The target was a DUF370 domain-containing protein from an uncultured Clostridium sp.

Target sequence: MLVSIGFENYINKDEVVAVVSAKSAPSKRMIEGAREQNLLVDATMGKMTNTILVMKSRHVVLSHNMKGTIVKRFNSCIK

Starting antibody Fv, with its heavy chain (HC) and light chain (LC) each numbered sequentially: VH: QVQLQESGPGLVKPSQTLSLTCTVSAYSISKGYNWNWIRQHPGKGLEWIGYINGNGSTRYNPSLKSRVTISRDTSKNQFSLKLSSVTAADTAVYYCARQNDWALFDSWGQGTTLTVSS VL: DIQMTQSPSSLSASVGDRVTITCRASQNIDNSAAWYQQKPGKVPKPLIYSSSDSASGVPSRFSGSGSGTDFTLTISSLQPEDVATYFCHQVSDYGSTFGAGTKLELK

The predicted pose of the binder on its target:
Amino acid sequence: MLVSIGFENYINKDEVVAVVSAKSAPSKRMIEGAREQNLLVDATMGKMTNTILVMKSRHVVLSHNMKGTIVKRFNSCIK
Amino acid sequence: QVQLQESGPGLVKPSQTLSLTCTVSAYSISKGYNWNWIRQHPGKGLEWIGYINGNGSTRYNPSLKSRVTISRDTSKNQFSLKLSSVTAADTAVYYCARQNDWALFDSWGQGTTLTVSS
Amino acid sequence: DIQMTQSPSSLSASVGDRVTITCRASQNIDNSAAWYQQKPGKVPKPLIYSSSDSASGVPSRFSGSGSGTDFTLTISSLQPEDVATYFCHQVSDYGSTFGAGTKLELK
């Protein structure tokens, strides 16, 4: 099931492990680690990153949408 | 840490094309982030020109878009600005800057002054 | 196109004063605002991102606040080295926009 993460980008919610804030020091290290391993997916369209989605594939997905917005969308689609 | 250095002519005649290059050290421009050109007119504020990102995609200030091209040479770790049909209004200090994942310009070059004069 | 209206355009204050600089966005930008300091003859230096988060190495006397359209930079106790021009910046839309700047001088 596809859920919007902003700017007409969508994510398969069944493949998401975690939805976390981009502001913490652990999150900053996670982003840089994924970038170095070519596992970073930037869906921000050049805007500020507010939320990180950690995927089962170990990709790290960056979104401009606020964490609460994305979580609310996921909860609306839970099966 | 990452360092940025602008290079180019200090003086350009009206109607010519301005060409500036930013050389980046200690971080590969193809790995990520947005690589920006920003200018500051004499006695005025800052104006964003545009960027090229780690994937080579570009974004430009709509007010300048018709005259701006930003490109890169990843083998030299450089990105460049071309601004066509310059006028006296394009006289400014030109900066290159790295924009991180929080959209902050966290590293700036020293700036290079461009004067458009007959 | 999002405009950032910054006020005041200039101000003078004494060492120890609390200084407040404001910026208004022409439309809602949530928390997508930053602040920069540019000392005379120097390049701009980041102070605040995401409206209220401090950039690396920024003294604790600098703080940012606001969301939506109204944003504030506060210097809790002005120091002589804070003489600079301050710019706000929005990144909510592609036309990345700076405010016109606030020149801060000592009395």

All structures and binding outcomes here were predicted by computation, and none was measured.

## Variant 1: HC position 31

With K to R at HC position 31, the predicted association with the target seemed to hold. HC K31, in CDR-H1, had formed a salt bridge with E36 on a target helix. Arginine kept that bridge, added one to target E32 and lay against target R35, while LC Y94 lost its contact with target M45. Either positive side chain appeared to suit these glutamates, but the added contacts brought no net benefit. The starting design remained the incumbent, the best design so far.

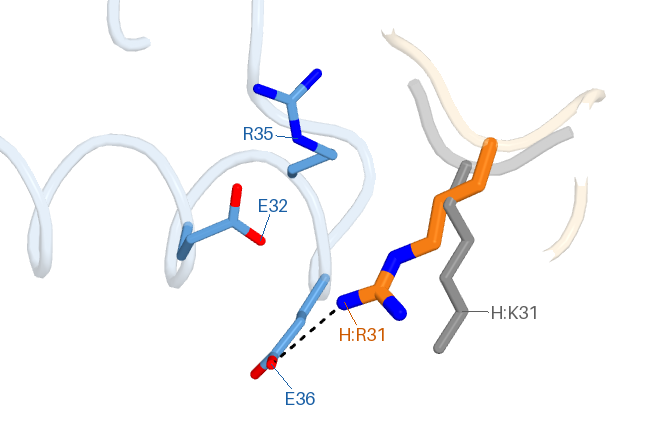
K to R at HC position 31 beside target E32, R35 and E36, with the old side chain in gray, the new one in orange and the target's residues in blue. Dashes in these pictures mark polar contacts in a single prediction; the text follows the consensus of the predictions, so the two can differ.

## Variant 2: LC position 29

In a phrase, the predicted verdict on I to D at LC position 29 was far better. The isoleucine, in CDR-L1, had made no lasting contact with the target, whereas aspartate formed a salt bridge with K47 in a target loop.

CDR-H3 adjusted as well. HC W102 gained contacts with target K23 and T49, though it lost its contact with I31 and its hydrogen bond to the A22 backbone. HC A103 came to rest against target K47, and HC D101 no longer lay close to the like charge of target D42. The gain may have reflected both the new charge pairing and this resettling. The variant became the incumbent.

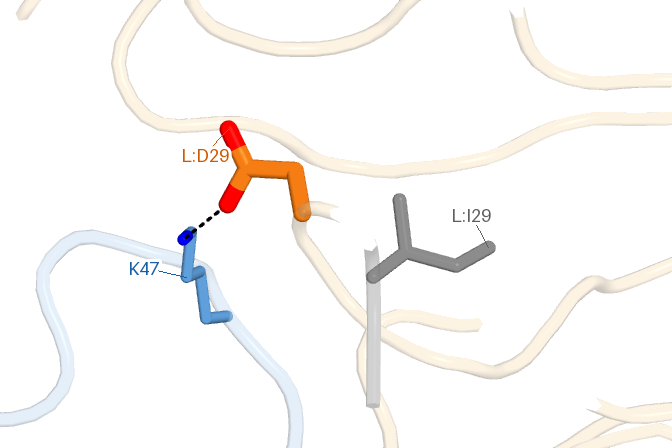
I to D at LC position 29, with target K47.

## Variant 3: LC position 50

The model estimated that S to A at LC position 50 left binding essentially unchanged. This CDR-L2 serine had touched target M48 and formed a hydrogen bond with target K23. Alanine, lacking the hydroxyl, kept only the M48 contact. The bond therefore seemed dispensable, perhaps because an exposed lysine can bond to water about as well. The incumbent was retained.

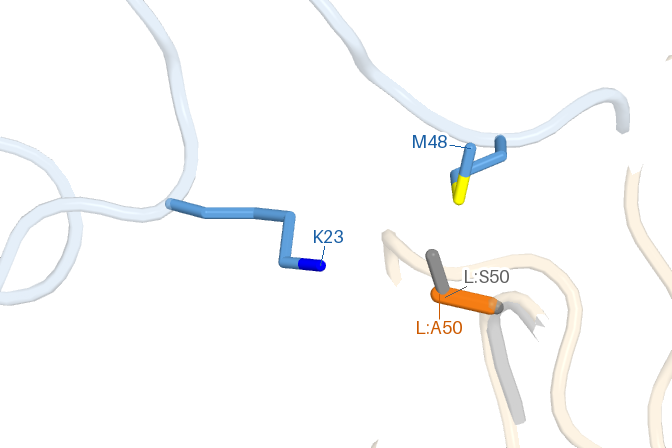
S to A at LC position 50, with target K23 and M48.

## Variant 4: LC position 32

The substitution of S to T at LC position 32 made the predicted hold on the target neither tighter nor looser. Both residues merely grazed target M48, so the added methyl group apparently found little to do. Elsewhere in CDR-L1, LC N31 gained a hydrogen bond to target K47 and LC D30 lost one to target H64. The substitution was not kept.

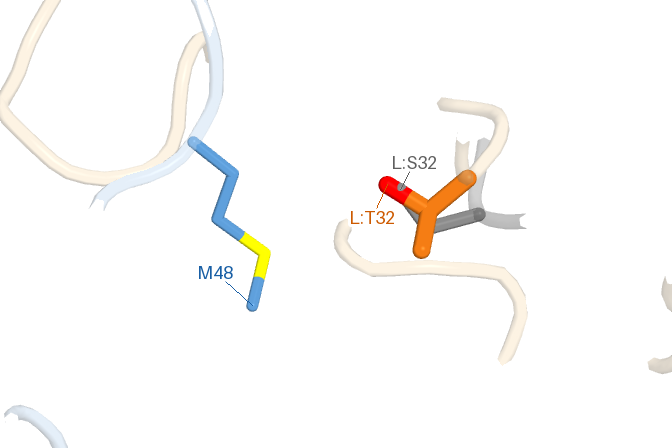
S to T at LC position 32, with target M48.

## Variant 5: HC position 31

K to R at HC position 31, now in the background carrying LC D29, was predicted to give a poorer binder than the incumbent. Here the lysine had only brushed target R35, E36 and N38. Arginine pressed against R35 and E36 and formed a salt bridge with the latter.

These contacts did not explain the decline. A substitution that had been neutral in the starting design was unfavorable in this one, even with an added salt bridge. Lysine stayed.

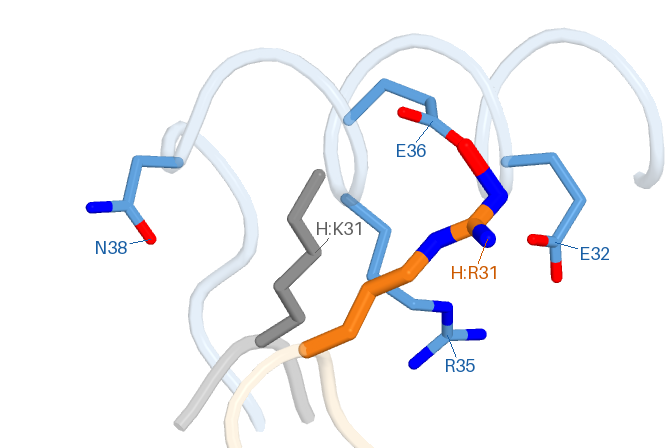
K to R at HC position 31, with target E32, R35, E36 and N38.

## Variant 6: HC position 33

Comparing Y to F at HC position 33 with the incumbent gave a tie in predicted binding. The CDR-H1 tyrosine had lain against target R35 and formed a hydrogen bond with target E32. Phenylalanine lost the bond but preserved the R35 contact. Aromatic rings pair well with arginine side chains, and the ring seemed to matter more than its hydroxyl. The incumbent stood.

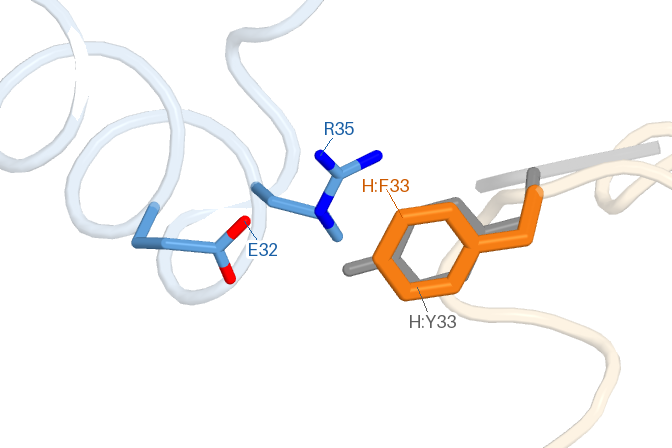
Y to F at HC position 33, with target E32 and R35.

## Variant 7: HC position 99

With Q to L at HC position 99, the predicted association with the target seemed to improve. The glutamine, in CDR-H3, had scarcely reached target G46. Leucine settled against it, and LC V91 gained a contact with the same residue.

Glycine has no side chain, so a neighbor can lie directly on its backbone. A compact nonpolar residue probably covered this surface better than a polar amide, and the gain came even though HC D101 again approached the like charge of target D42. This variant became the incumbent.

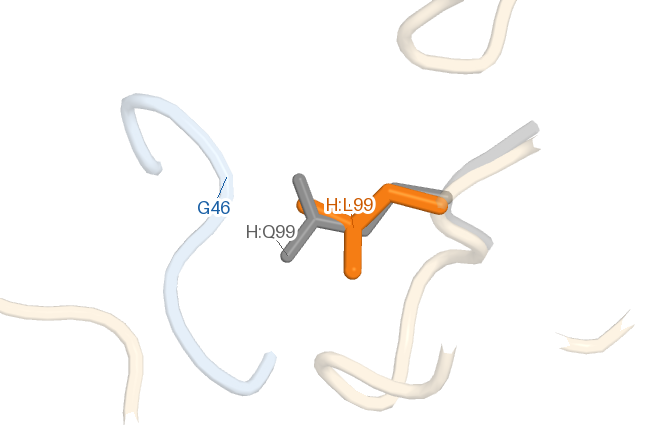
Q to L at HC position 99, with target G46.

## Variant 8: HC position 55 and LC position 51

In a word, the predicted effect of N to S at HC position 55 together with S to D at LC position 51 was neutral. Neither position, in CDR-H2 and CDR-L2 respectively, held a stable target contact before or after. Target K47 exchanged its salt bridge with LC D29 for a hydrogen bond with LC N31. The substituted residues probably lay too far from the target to matter much, although they were not tested separately. Neither was carried forward.

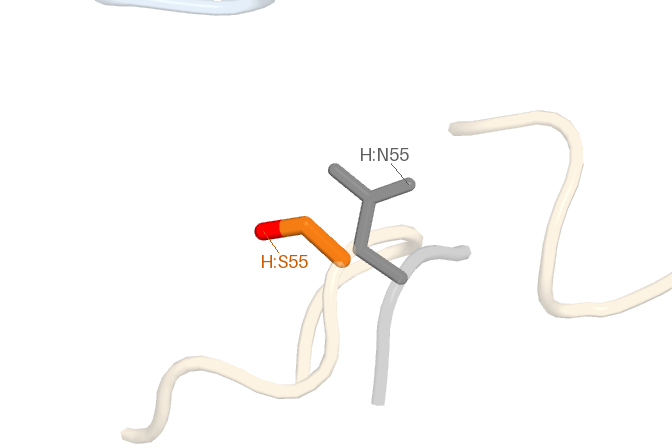
N to S at HC position 55, with no target residue near enough to be drawn.

## Variant 9: HC position 27 and LC position 92

The model estimated that Y to H at HC position 27, combined with S to G at LC position 92, boosted binding. Old and new residues alike made only glancing contact, the HC site in CDR-H1 with target R35 and the LC site in CDR-L3 with target K47. HC K31 gained close contact with target E36, while HC Y33 lost its hydrogen bond to target E32 and LC D29 lost its salt bridge to K47.

The contacts offered no clear explanation. Glycine permits backbone shapes that other residues disfavor, so an effect on loop conformation was possible, but neither substitution could be credited alone. Both passed into the new incumbent.

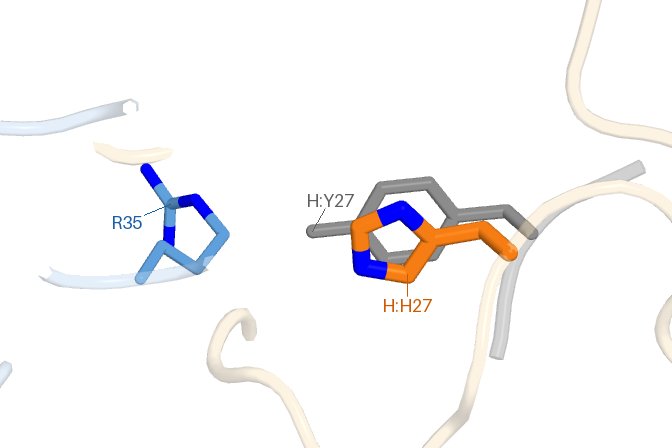
Y to H at HC position 27, with target R35.

## Variant 10: HC position 103

The substitution of A to F at HC position 103 made the predicted hold on the target far looser. The CDR-H3 alanine had fitted against target K47 and M48. With phenylalanine, the complex could not be placed reliably, so no new contacts could be assigned. Most likely a space that suited a methyl group had no room for a ring. Alanine was retained.

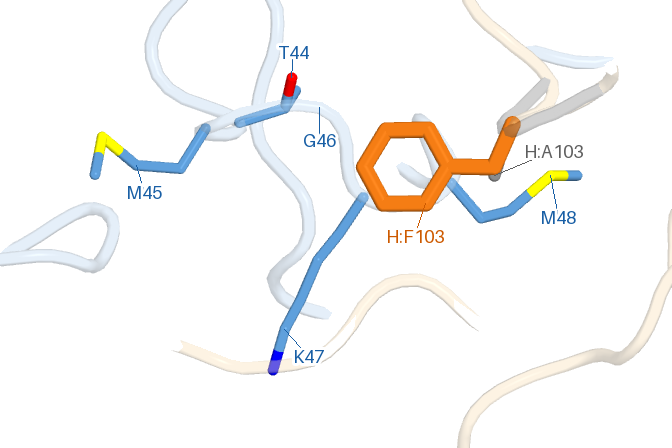
A to F at HC position 103, laid onto the earlier design's pose, with target T44, M45, G46, K47 and M48.

## Variant 11: HC position 31 and LC position 93

K to T at HC position 31, together with D to K at LC position 93, was predicted to give a poorer binder than the incumbent. HC K31 had by now engaged target E36 through close contact, a salt bridge and a hydrogen bond to its backbone. Threonine lost all of these and only skimmed target R35. LC D93, in CDR-L3, had formed a salt bridge with target K47, which the replacement lysine hardly touched. HC W102 also lost contact with target M48.

Each substitution removed a complementary charge, so either could have contributed to the decline. Both were discarded.

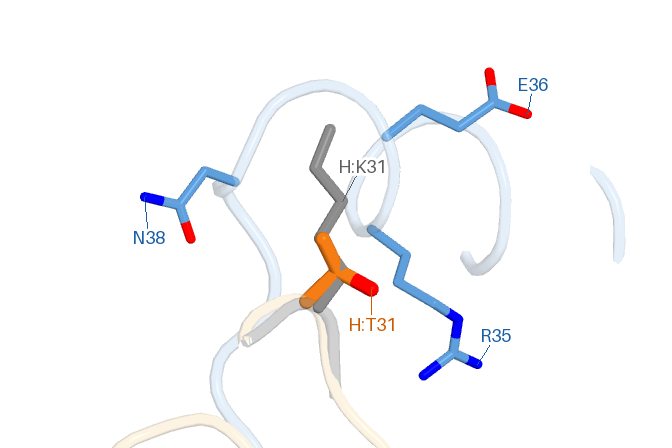
K to T at HC position 31, with target R35, E36 and N38.

## Variant 12: HC position 59

R to Y at HC position 59 tied with the incumbent in predicted binding. The CDR-H2 arginine had rested against target M45 and donated a hydrogen bond to its backbone. Tyrosine kept the contact without the bond. Since methionine can nestle against either an aromatic ring or the long stem of arginine, covering it may have mattered more than the bond or the charge. The incumbent was unchanged.

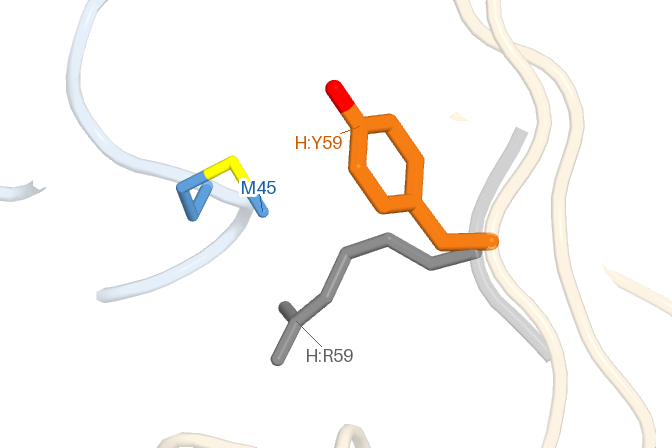
R to Y at HC position 59, with target M45.

## Variant 13: HC position 31

With K to A at HC position 31, the predicted association with the target seemed to deteriorate. Alanine gave up all of the lysine's interactions with target E36 and made only faint contact with target R35. Unlike variant 11, this one isolated the position, and it suggested that the lysine's reach and charge were useful. Those properties were not the whole explanation, since arginine shared them and had also fallen short in an earlier incumbent. Lysine was kept.

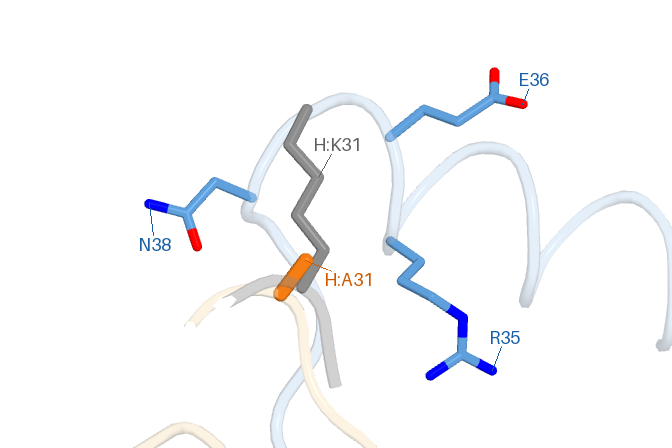
K to A at HC position 31, with target R35, E36 and N38.

## Variant 14: HC position 33

Y to F at HC position 33, applied to the current incumbent, was best summed up as neutral in the prediction. The tyrosine no longer bonded to target E32 in this background, and both rings lay against target R35. HC K31 lost its close packing against target E36 without evident cost. As in variant 6, the hydroxyl appeared optional. The incumbent kept its tyrosine.

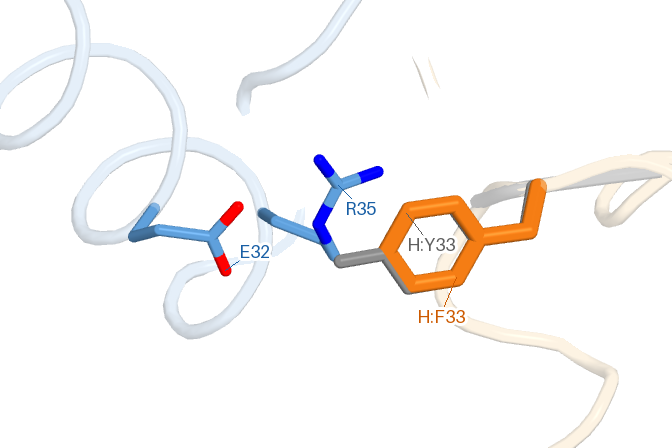
Y to F at HC position 33, with target E32 and R35.

## Variant 15: HC position 32 and LC position 91

The model estimated that G to N at HC position 32, combined with V to T at LC position 91, diminished binding. The CDR-H1 glycine had been in marginal contact with target R35. Asparagine bonded to R35 through its own backbone, touched target L40 and formed a hydrogen bond with the L40 backbone. In CDR-L3, threonine kept valine's contacts with target G46 and K47. HC W102 lost its contact with target M48, while HC D101 was no longer close to target D42.

The new bonds did not translate into an advantage. Replacing glycine may have strained its loop, or threonine's hydroxyl may have been ill suited to a site that had held valine. The pair could not distinguish these possibilities, and neither substitution was kept.

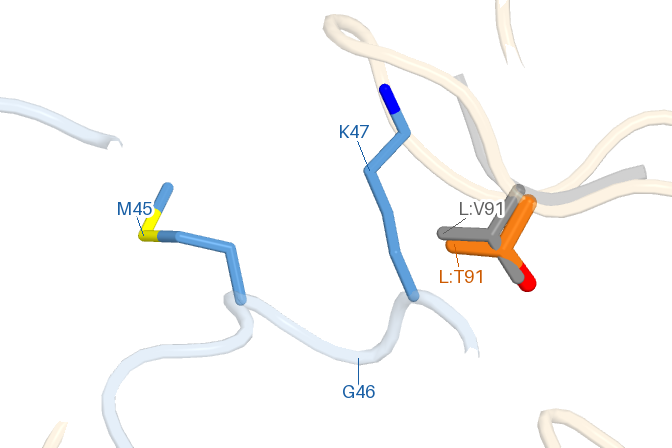
V to T at LC position 91, with target M45, G46 and K47.

## Variant 16: HC position 99

The substitution of L to Y at HC position 99 made the predicted hold on the target looser. Tyrosine lay against target G46, as leucine had, and added a hydrogen bond to its backbone. Elsewhere, HC Y33 regained its bond to target E32, HC D101 touched target L62, and the LC D30 backbone bonded to target H64. However, HC R59 lost both its interactions with target M45, and HC W102 lost contact with target K23.

The larger ring may have shifted the binder on the target. Leucine had now outperformed both glutamine and tyrosine, which suggested a preference for a nonpolar side chain of moderate size. It was retained.

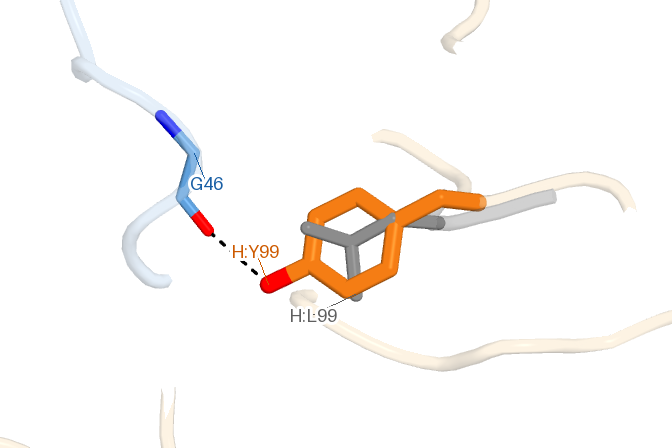
L to Y at HC position 99, with target G46.

## The resulting design

The best design was variant 9, which carried I to D at LC position 29, Q to L at HC position 99, Y to H at HC position 27 and S to G at LC position 92. It was predicted to bind far better than the starting design, with a confidently modelled interface.

Its sequence: VH: QVQLQESGPGLVKPSQTLSLTCTVSAHSISKGYNWNWIRQHPGKGLEWIGYINGNGSTRYNPSLKSRVTISRDTSKNQFSLKLSSVTAADTAVYYCARLNDWALFDSWGQGTTLTVSS VL: DIQMTQSPSSLSASVGDRVTITCRASQNDDNSAAWYQQKPGKVPKPLIYSSSDSASGVPSRFSGSGSGTDFTLTISSLQPEDVATYFCHQVGDYGSTFGAGTKLELK

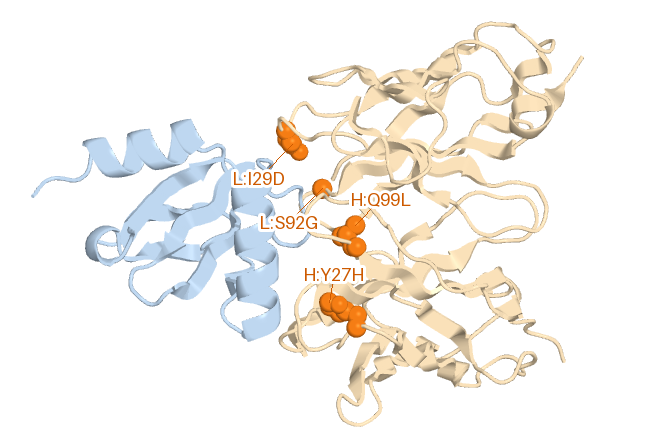
The whole final complex, with the target in pale blue, the binder in pale orange and the side chains that differ from the start as orange spheres.

## What the predictions favored for this target

The modelled interface centered on the target loop from M45 to T49. The predictions favored a medium-sized nonpolar residue at HC position 99 against target G46, and a small one at HC position 103 against target K47 and M48. HC W102 spanned target A22, K23, K28, I31, M48 and T49. HC D101 paired with target R35 and bonded to T49, despite lying near the acidic E32 and D42. Neither HC W102 nor HC D101 was varied, so their importance was inferred from contacts alone, as was that of the HC Y51 bond to the target M45 backbone.

Around this center, the predictions favored complementary charges. Lysine at HC position 31 faced target E36, LC D53 faced target K23, and LC D93 faced target K47. Aspartate at LC position 29 brought a large predicted gain, although its own bridge to K47 did not persist. Other sites were more tolerant, accepting tyrosine or phenylalanine at HC position 33, arginine or tyrosine at HC position 59, and serine or alanine at LC position 50.

The predictions argued against aromatic bulk at HC positions 99 and 103, and against shortening HC K31 or exchanging it for arginine. They also disfavored lysine at LC position 93 and threonine at LC position 91, though each was tested only alongside another substitution. An extra hydrogen bond or salt bridge did not by itself make a better predicted binder, and a close fit against the central target loop appeared to be the more dependable guide.